Interviewer: The target is an RsaL-like HTH domain-containing protein from Zoogloeaceae, with this sequence: MKLKTYTGAQIREHRKRLGLNQTEFWGALQITQSGGCRYESGRDIPEPVQLLLNLALGAPKASSSILESLRDLLGHGRRAPPPPRSSY

The starting design is a 90-residue minibinder: SIEEDMREAFEILDRVDRKADKHGSEAAYRVADGAIETVATAWLFYIMNKTAPDPENPKEVRRRRKIIRKALRKAKEYEKELNEIIAAEQ

Predicted starting complex, target first:
Amino acid sequence: MKLKTYTGAQIREHRKRLGLNQTEFWGALQITQSGGCRYESGRDIPEPVQLLLNLALGAPKASSSILESLRDLLGHGRRAPPPPRSSY
Amino acid sequence: SIEEDMREAFEILDRVDRKADKHGSEAAYRVADGAIETVATAWLFYIMNKTAPDPENPKEVRRRRKIIRKALRKAKEYEKELNEIIAAEQ
Repeated sequence: MKLKTYTGAQIREHRKRLGLNQTEFWGALQITQSGGCRYESGRDIPEPVQLLLNLALGAPKASSSILESLRDLLGHGRRAPPPPRSSY
Repeated sequence: SIEEDMREAFEILDRVDRKADKHGSEAAYRVADGAIETVATAWLFYIMNKTAPDPENPKEVRRRRKIIRKALRKAKEYEKELNEIIAAEQ
């Protein structure tokens, strides 16, 4: 799996190419316009936001590969003897 | 509902981001960073859990609810921390 690390400048370019303002683009990722503005201006982008950007802007096969890898980490790669899980 | 809790967490994040921008200190921005990371991680989990096979399995619905409620609790804690930073740095 290869993840792209988006820079703020690259994101601004993508957003403008799509014809979206900051509220529209970042809102689709459940990120605030204010936070997105800081990222486009050079604030370090945290890894979960980078993953969201890869899912949204990446090729369909890359997006599917990312989803499968994350599901494996949640289901397969962390199977020690399970802690109790409450059922309600 | 899970959806209501997610919306509330996003509304808190919006307030945290706006307050941090207005205040402008690095300490305030670090709180906003933590809030964004927490909510984004919960949102990723929500997407993964909702798109997995059998997403309405009762065990997975309960797990989804717990994760979202925890993220909401943490978002509220970040807002309190931000308010304390703003008060202390005036």

Where do they meet?

Designer: The binder's first helix lies against the target from Gln30 to Arg38. Its second helix runs past target Arg38 and Arg43, across a nonpolar patch around Pro48, Leu51 and Leu52, and on to Leu70, Arg71 and Leu74. All structures and outcomes here are computed predictions, with nothing measured in a lab.

Interviewer: Each mutant is compared with the parent sequence, meaning the best binder design so far. What does Leu44→Trp do?

Designer: It is expected to hurt. Leu44, on the second helix, rests against target Leu51 and Leu52, and with tryptophan the binder can't be placed reliably. The large ring probably doesn't fit a space that suits leucine.

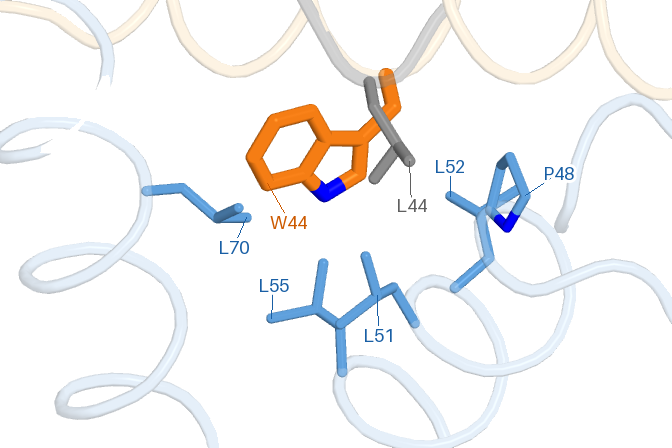
Leu44→Trp laid onto the parent's pose, with the old side chain gray, the new one orange, and target Pro48, Leu51, Leu52, Leu55 and Leu70 blue. Dashes in these pictures mark polar contacts in a single prediction; the discussion ignores those that don't recur across predictions.

Interviewer: And Thr51→Phe, at the end of that helix?

Designer: This mutation is also expected to hurt. Thr51 hydrogen-bonds to target Arg71 through both backbone and side chain. The mutant's position on the target is uncertain, but phenylalanine lacks the hydroxyl, which may explain the cost.

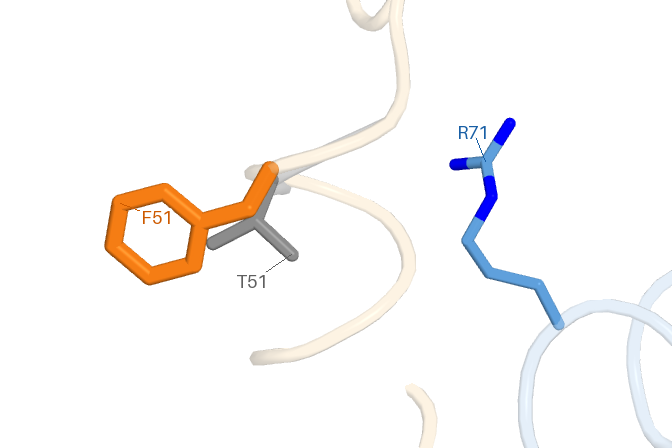
Thr51→Phe beside target Arg71.

Interviewer: What about Asp14→Ile in the first helix?

Designer: Isoleucine is expected to hurt there. Asp14 only grazes target Thr32, yet the mutant has no dependable predicted arrangement with the target. So light a contact doesn't explain the result.

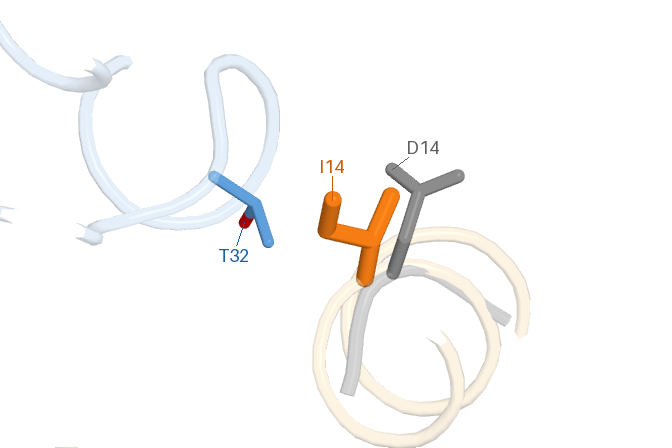
Asp14→Ile laid onto the parent's pose, with target Thr32.

Interviewer: One turn along, how does Asp17→Pro fare?

Designer: It is expected to hurt. Asp17 hydrogen-bonds to target Thr32 and forms a salt bridge with Arg38, whereas the mutant's docking is unclear. Proline removes the charge and tends to break helices, and either could be responsible.

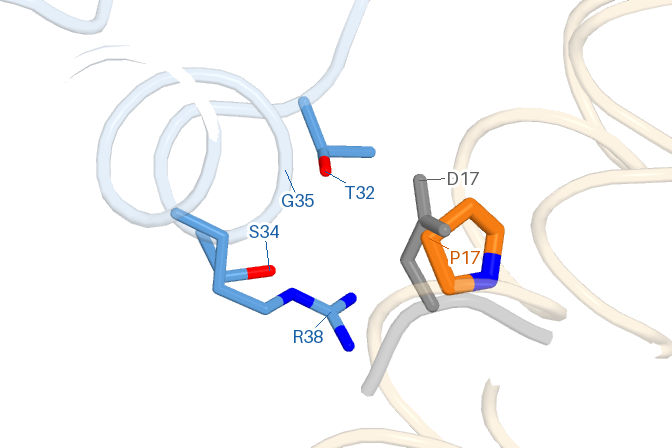
Asp17→Pro with target Thr32, Ser34, Gly35 and Arg38.

Interviewer: Back on the second helix, Ala32→Asp?

Designer: The change is expected to hurt, so the starting design remains the parent sequence. Ala32 just brushes target Arg38. An acid near arginine sounds attractive, but no convincing complex emerges. Perhaps the spot is too tight for a carboxylate, or aspartate weakens the helix.

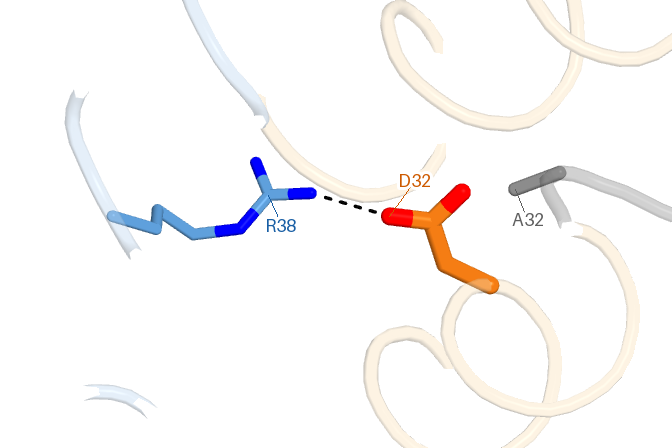
Ala32→Asp next to target Arg38.

Interviewer: What happens with Val39→Lys?

Designer: That is expected to help a great deal, and the mutant becomes the parent sequence. Valine, midway along the second helix, makes no lasting contact. Lysine lies against target Gln30 and hydrogen-bonds to its backbone, so its length and terminal amine plausibly supply an anchor. Binder Phe10 loses touch with Gln30, but binder Asp17 gains hydrogen bonds to target Ser34 and the Gly35 backbone, and binder Asp21 settles against Ser34.

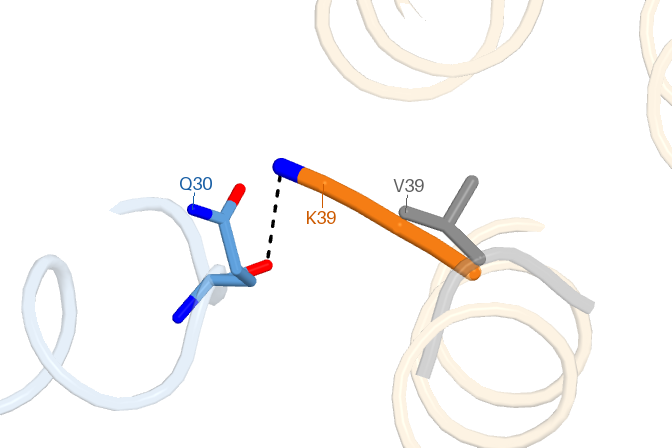
Val39→Lys with target Gln30.

Interviewer: How about Glu26→Trp?

Designer: It is expected to hurt badly. Glu26, early in the second helix, forms a salt bridge with target Arg43. Tryptophan finds no stable partner, and binder Asp33 also stops packing against that arginine. This suggests the charge pairing matters and bulk can't replace it.

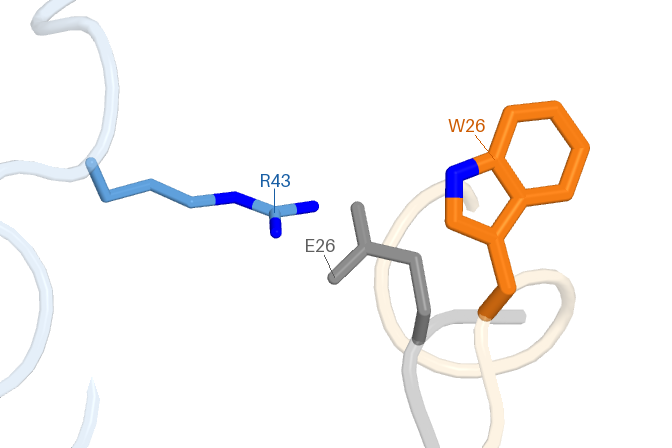
Glu26→Trp with target Arg43.

Interviewer: And Glu37→Phe?

Designer: Little change is expected, and it isn't kept. Glutamate leans on target Pro46 and Pro48, and phenylalanine does the same, though binder Asn49 loses contact with target His76. This second-helix position seems to offer the prolines a surface without needing a charge.

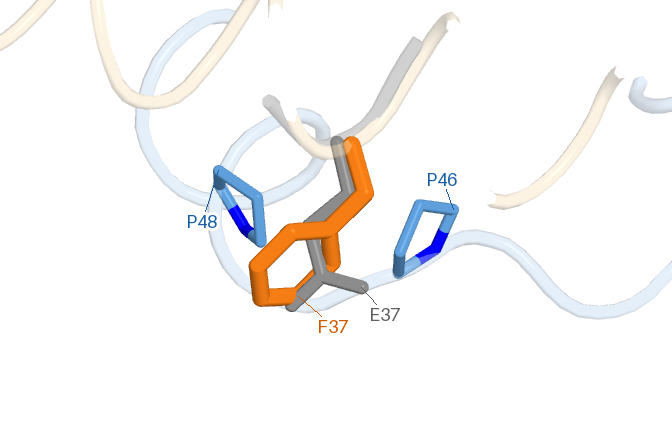
Glu37→Phe beside target Pro46 and Pro48.

Interviewer: What do Asp17→Asn + Asp33→Asn do together?

Designer: The pair is expected to hurt. Asn17 still hydrogen-bonds to target Thr32 and Ser34, but loses the Gly35 backbone and trades the Arg38 salt bridge for a hydrogen bond. On the second helix, Asn33 gives up the salt bridge to target Arg43 while gaining hydrogen bonds to Tyr39 and the Asp44 backbone. Neutral amides appear to be poor substitutes for acids facing arginines, although neither mutation can be blamed alone.

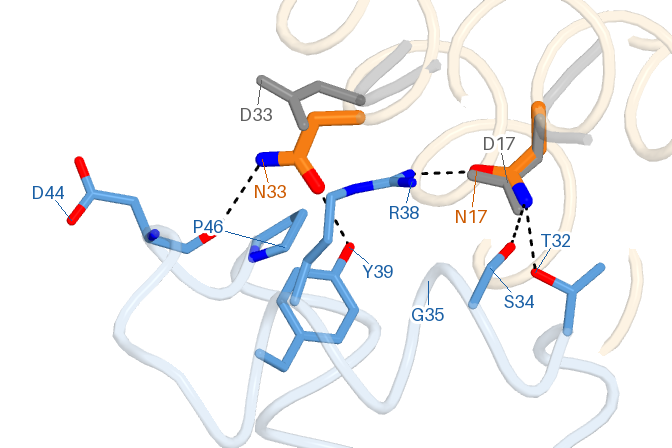
Asp17→Asn + Asp33→Asn among target Thr32, Ser34, Gly35, Arg38, Tyr39, Asp44 and Pro46.

Interviewer: And Ala40→Gly + Glu60→Asp?

Designer: Together they are expected to hurt severely. Ala40, in the second helix, sits against target Pro48, while glycine only skims Leu52, and binder Leu44 loses Pro48 too. In the third helix, shortening Glu60 removes a faint contact with target His76. Lost packing and a more flexible helix at position 40 are a plausible cause, but the mutations aren't separated.

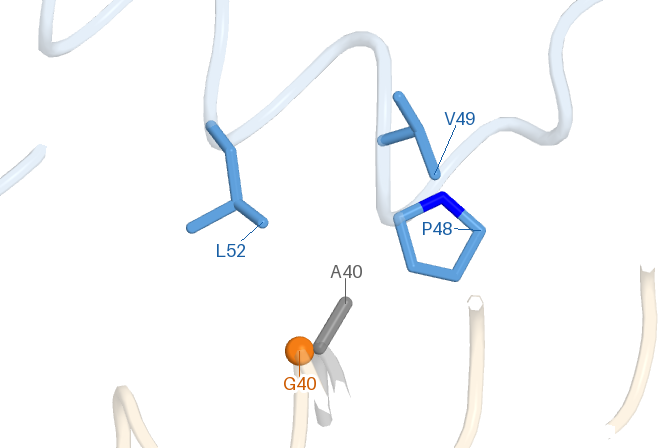
Ala40→Gly with target Pro48, Val49 and Leu52.

Interviewer: What is the effect of Trp43→Leu?

Designer: It is expected to be about neutral, and tryptophan stays. Leucine touches the same target residues, Gln30 and Leu52, and binder Ala40, a turn away, picks up target Val49. A medium-sized nonpolar side chain apparently suffices here.

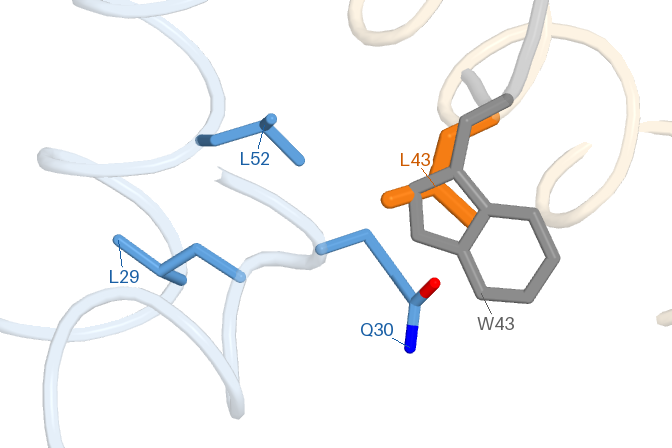
Trp43→Leu with target Leu29, Gln30 and Leu52.

Interviewer: Late in the second helix, Asn49→Asp?

Designer: No real difference is expected. Aspartate keeps asparagine's contact with target His76 and adds a hydrogen bond to it. That bond may be worth little on a loop where water can compete. The parent sequence is unchanged.

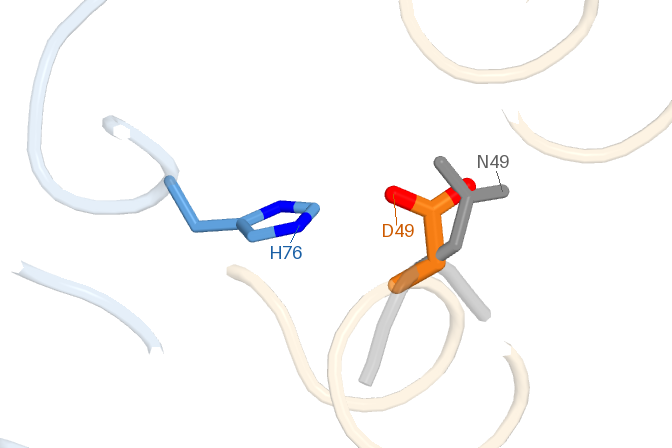
Asn49→Asp beside target His76.

Interviewer: And Asn49→Leu at the same position?

Designer: That is expected neither to help nor to hurt, so asparagine remains. Leucine lets go of target His76 and finds nothing else. Since adding a bond and losing the contact come out alike, this position probably contributes little.

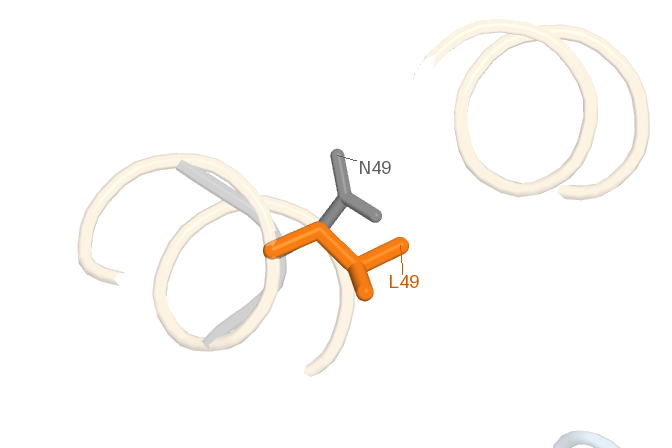
Asn49→Leu, with the parent binder laid onto the mutant's pose and no target residue near enough to draw.

Interviewer: How does Ile36→Lys compare?

Designer: Lysine is expected to hurt greatly. Ile36, on the second helix, rests on target Tyr39. Lysine keeps that contact and reaches Gly35, but brings its positive charge close to target Arg38, so repulsion is the likely problem. Binder Asp33 also loses its packing against target Arg43.

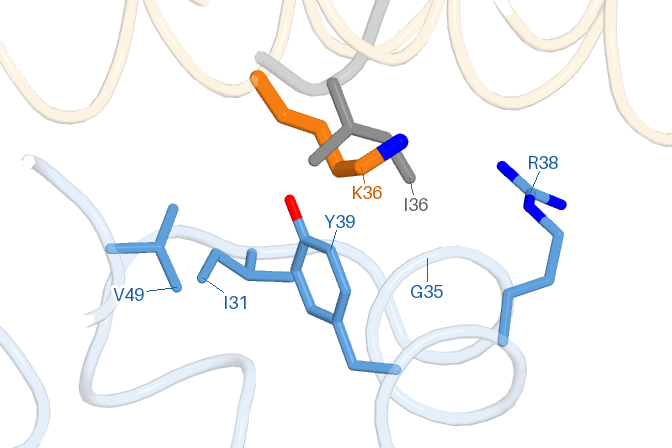
Ile36→Lys among target Ile31, Gly35, Arg38, Tyr39 and Val49.

Interviewer: What about Tyr29→Trp + Ile47→Phe, both in the second helix?

Designer: This combination is expected to hurt. Tryptophan lies against target Arg38 and Arg43 just as tyrosine does, and neither residue at position 47 engages the target consistently. However, binder Ala40 and Leu44 both come away from target Pro48. The added bulk may shift the helix, though it is unclear which mutation would do that.

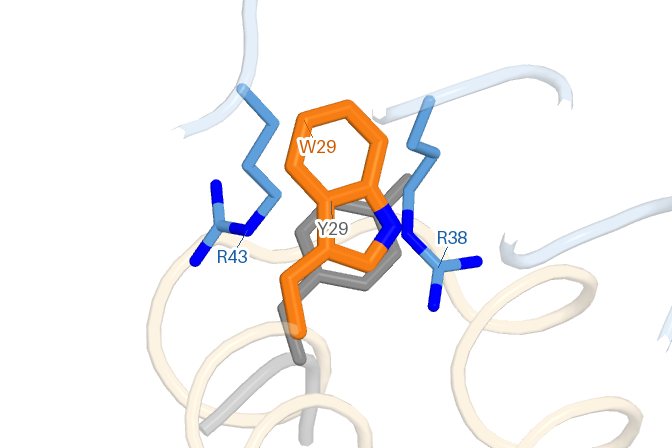
Tyr29→Trp with target Arg38 and Arg43.

Interviewer: And Tyr29→Leu + Arg64→Leu?

Designer: These are expected to help, and both enter the parent sequence. Binder Leu29 keeps tyrosine's contact with target Arg38 and drops the one with Arg43. Position 64, in the third helix, has no persistent target contact before or after. Leucine might suit the binder's own fold, but the contacts don't explain the gain, and the credit can't be divided.

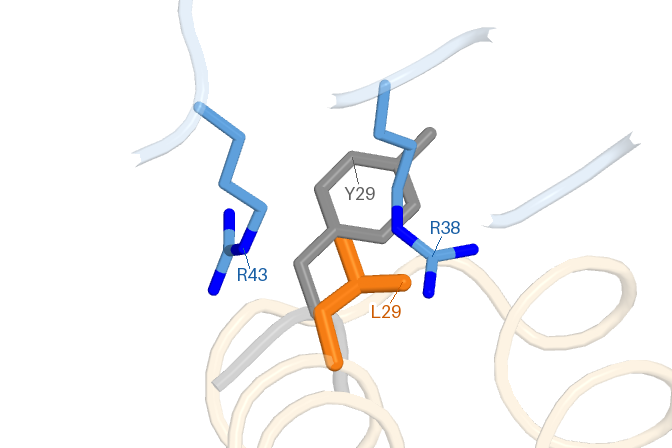
Tyr29→Leu with target Arg38 and Arg43.

Interviewer: What does Met48→Ala do?

Designer: It is expected to help, and it is carried forward. Methionine spreads over target Leu70, Arg71 and Leu74. Alanine retains only the Leu70 contact and the backbone hydrogen bond to Arg71, but its second-helix neighbours Leu44 and Phe45 now reach Leu70 as well. Binder Lys39 also gains a hydrogen bond to target Gln30. The smaller side chain may let the helices sit closer together.

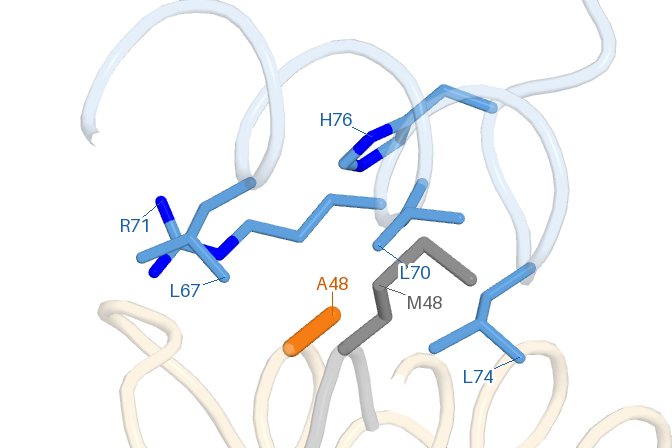
Met48→Ala with target Leu67, Leu70, Arg71, Leu74 and His76.

Interviewer: How does Ile36→Gly fare?

Designer: It is expected to make little difference, and it isn't adopted. Isoleucine here touches target Ile31 and Tyr39, whereas glycine hardly reaches Val49. Binder Ala40 and Thr41 gain contacts with target Val49 and Pro48 respectively, perhaps offsetting that loss and some hydrogen bonds lost elsewhere. Since the side chain can go altogether, lysine's penalty here more likely reflects its charge than the removal of isoleucine.

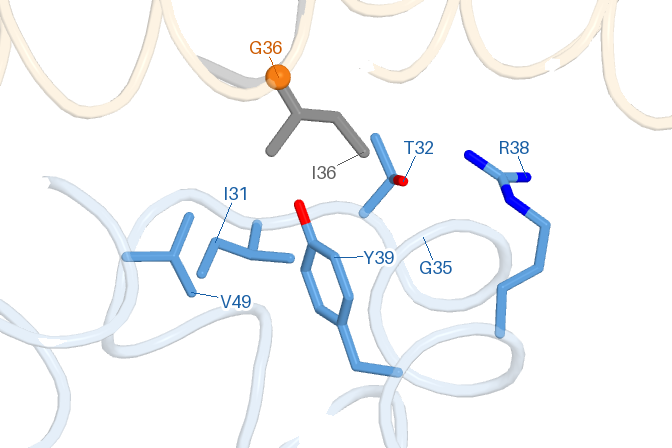
Ile36→Gly among target Ile31, Thr32, Gly35, Arg38, Tyr39 and Val49.

Interviewer: Which design comes out best overall?

Designer: The one carrying Tyr29→Leu + Val39→Lys + Met48→Ala + Arg64→Leu. Together these are expected to help greatly relative to the start, and the interface is predicted with confidence. Its sequence is: SIEEDMREAFEILDRVDRKADKHGSEAALRVADGAIETKATAWLFYIANKTAPDPENPKEVRRLRKIIRKALRKAKEYEKELNEIIAAEQ

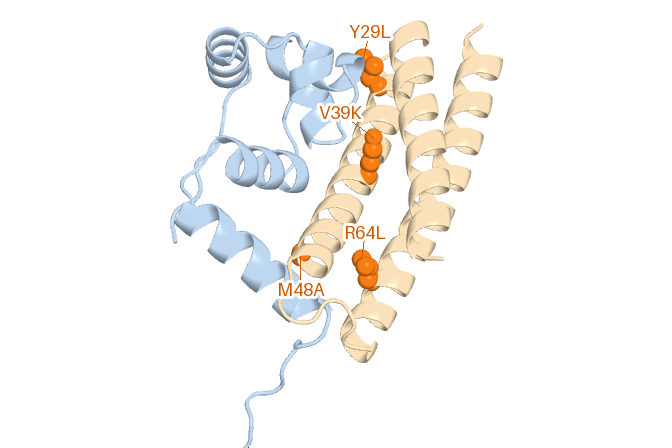
The whole final complex, with the target pale blue, the binder pale orange, and side chains that differ from the start as orange spheres.

Interviewer: So what does this target want from a binder?

Designer: The predictions favor acids facing its arginines, with binder Asp17 and Asp21 at target Arg38, and binder Glu26 and Asp33 at target Arg43. They also favor lysine at position 39, long enough to hydrogen-bond to the backbone of target Gln30, which is the clearest gain from a single mutation.

Over the target's nonpolar stretch, from Pro48 and Leu52 to Leu70, they favor modest side chains, namely binder Ala40, Leu44 and Ala48, followed by Thr51 to hydrogen-bond with target Arg71. Leucines at binder positions 29 and 64 are supported only as a pair, and the case for Ala40 also rests on a double mutant. Positions 37, 43 and 49 tolerate the substitutions tried, and position 36 accepts glycine.

The predictions argue against removing the salt-bridging acids, placing a positive charge near target Arg38, putting proline at position 17, or adding large aromatic rings at 44 or 51. They also favor keeping binder Asp14 and Ala32, however light their contacts look in the starting design.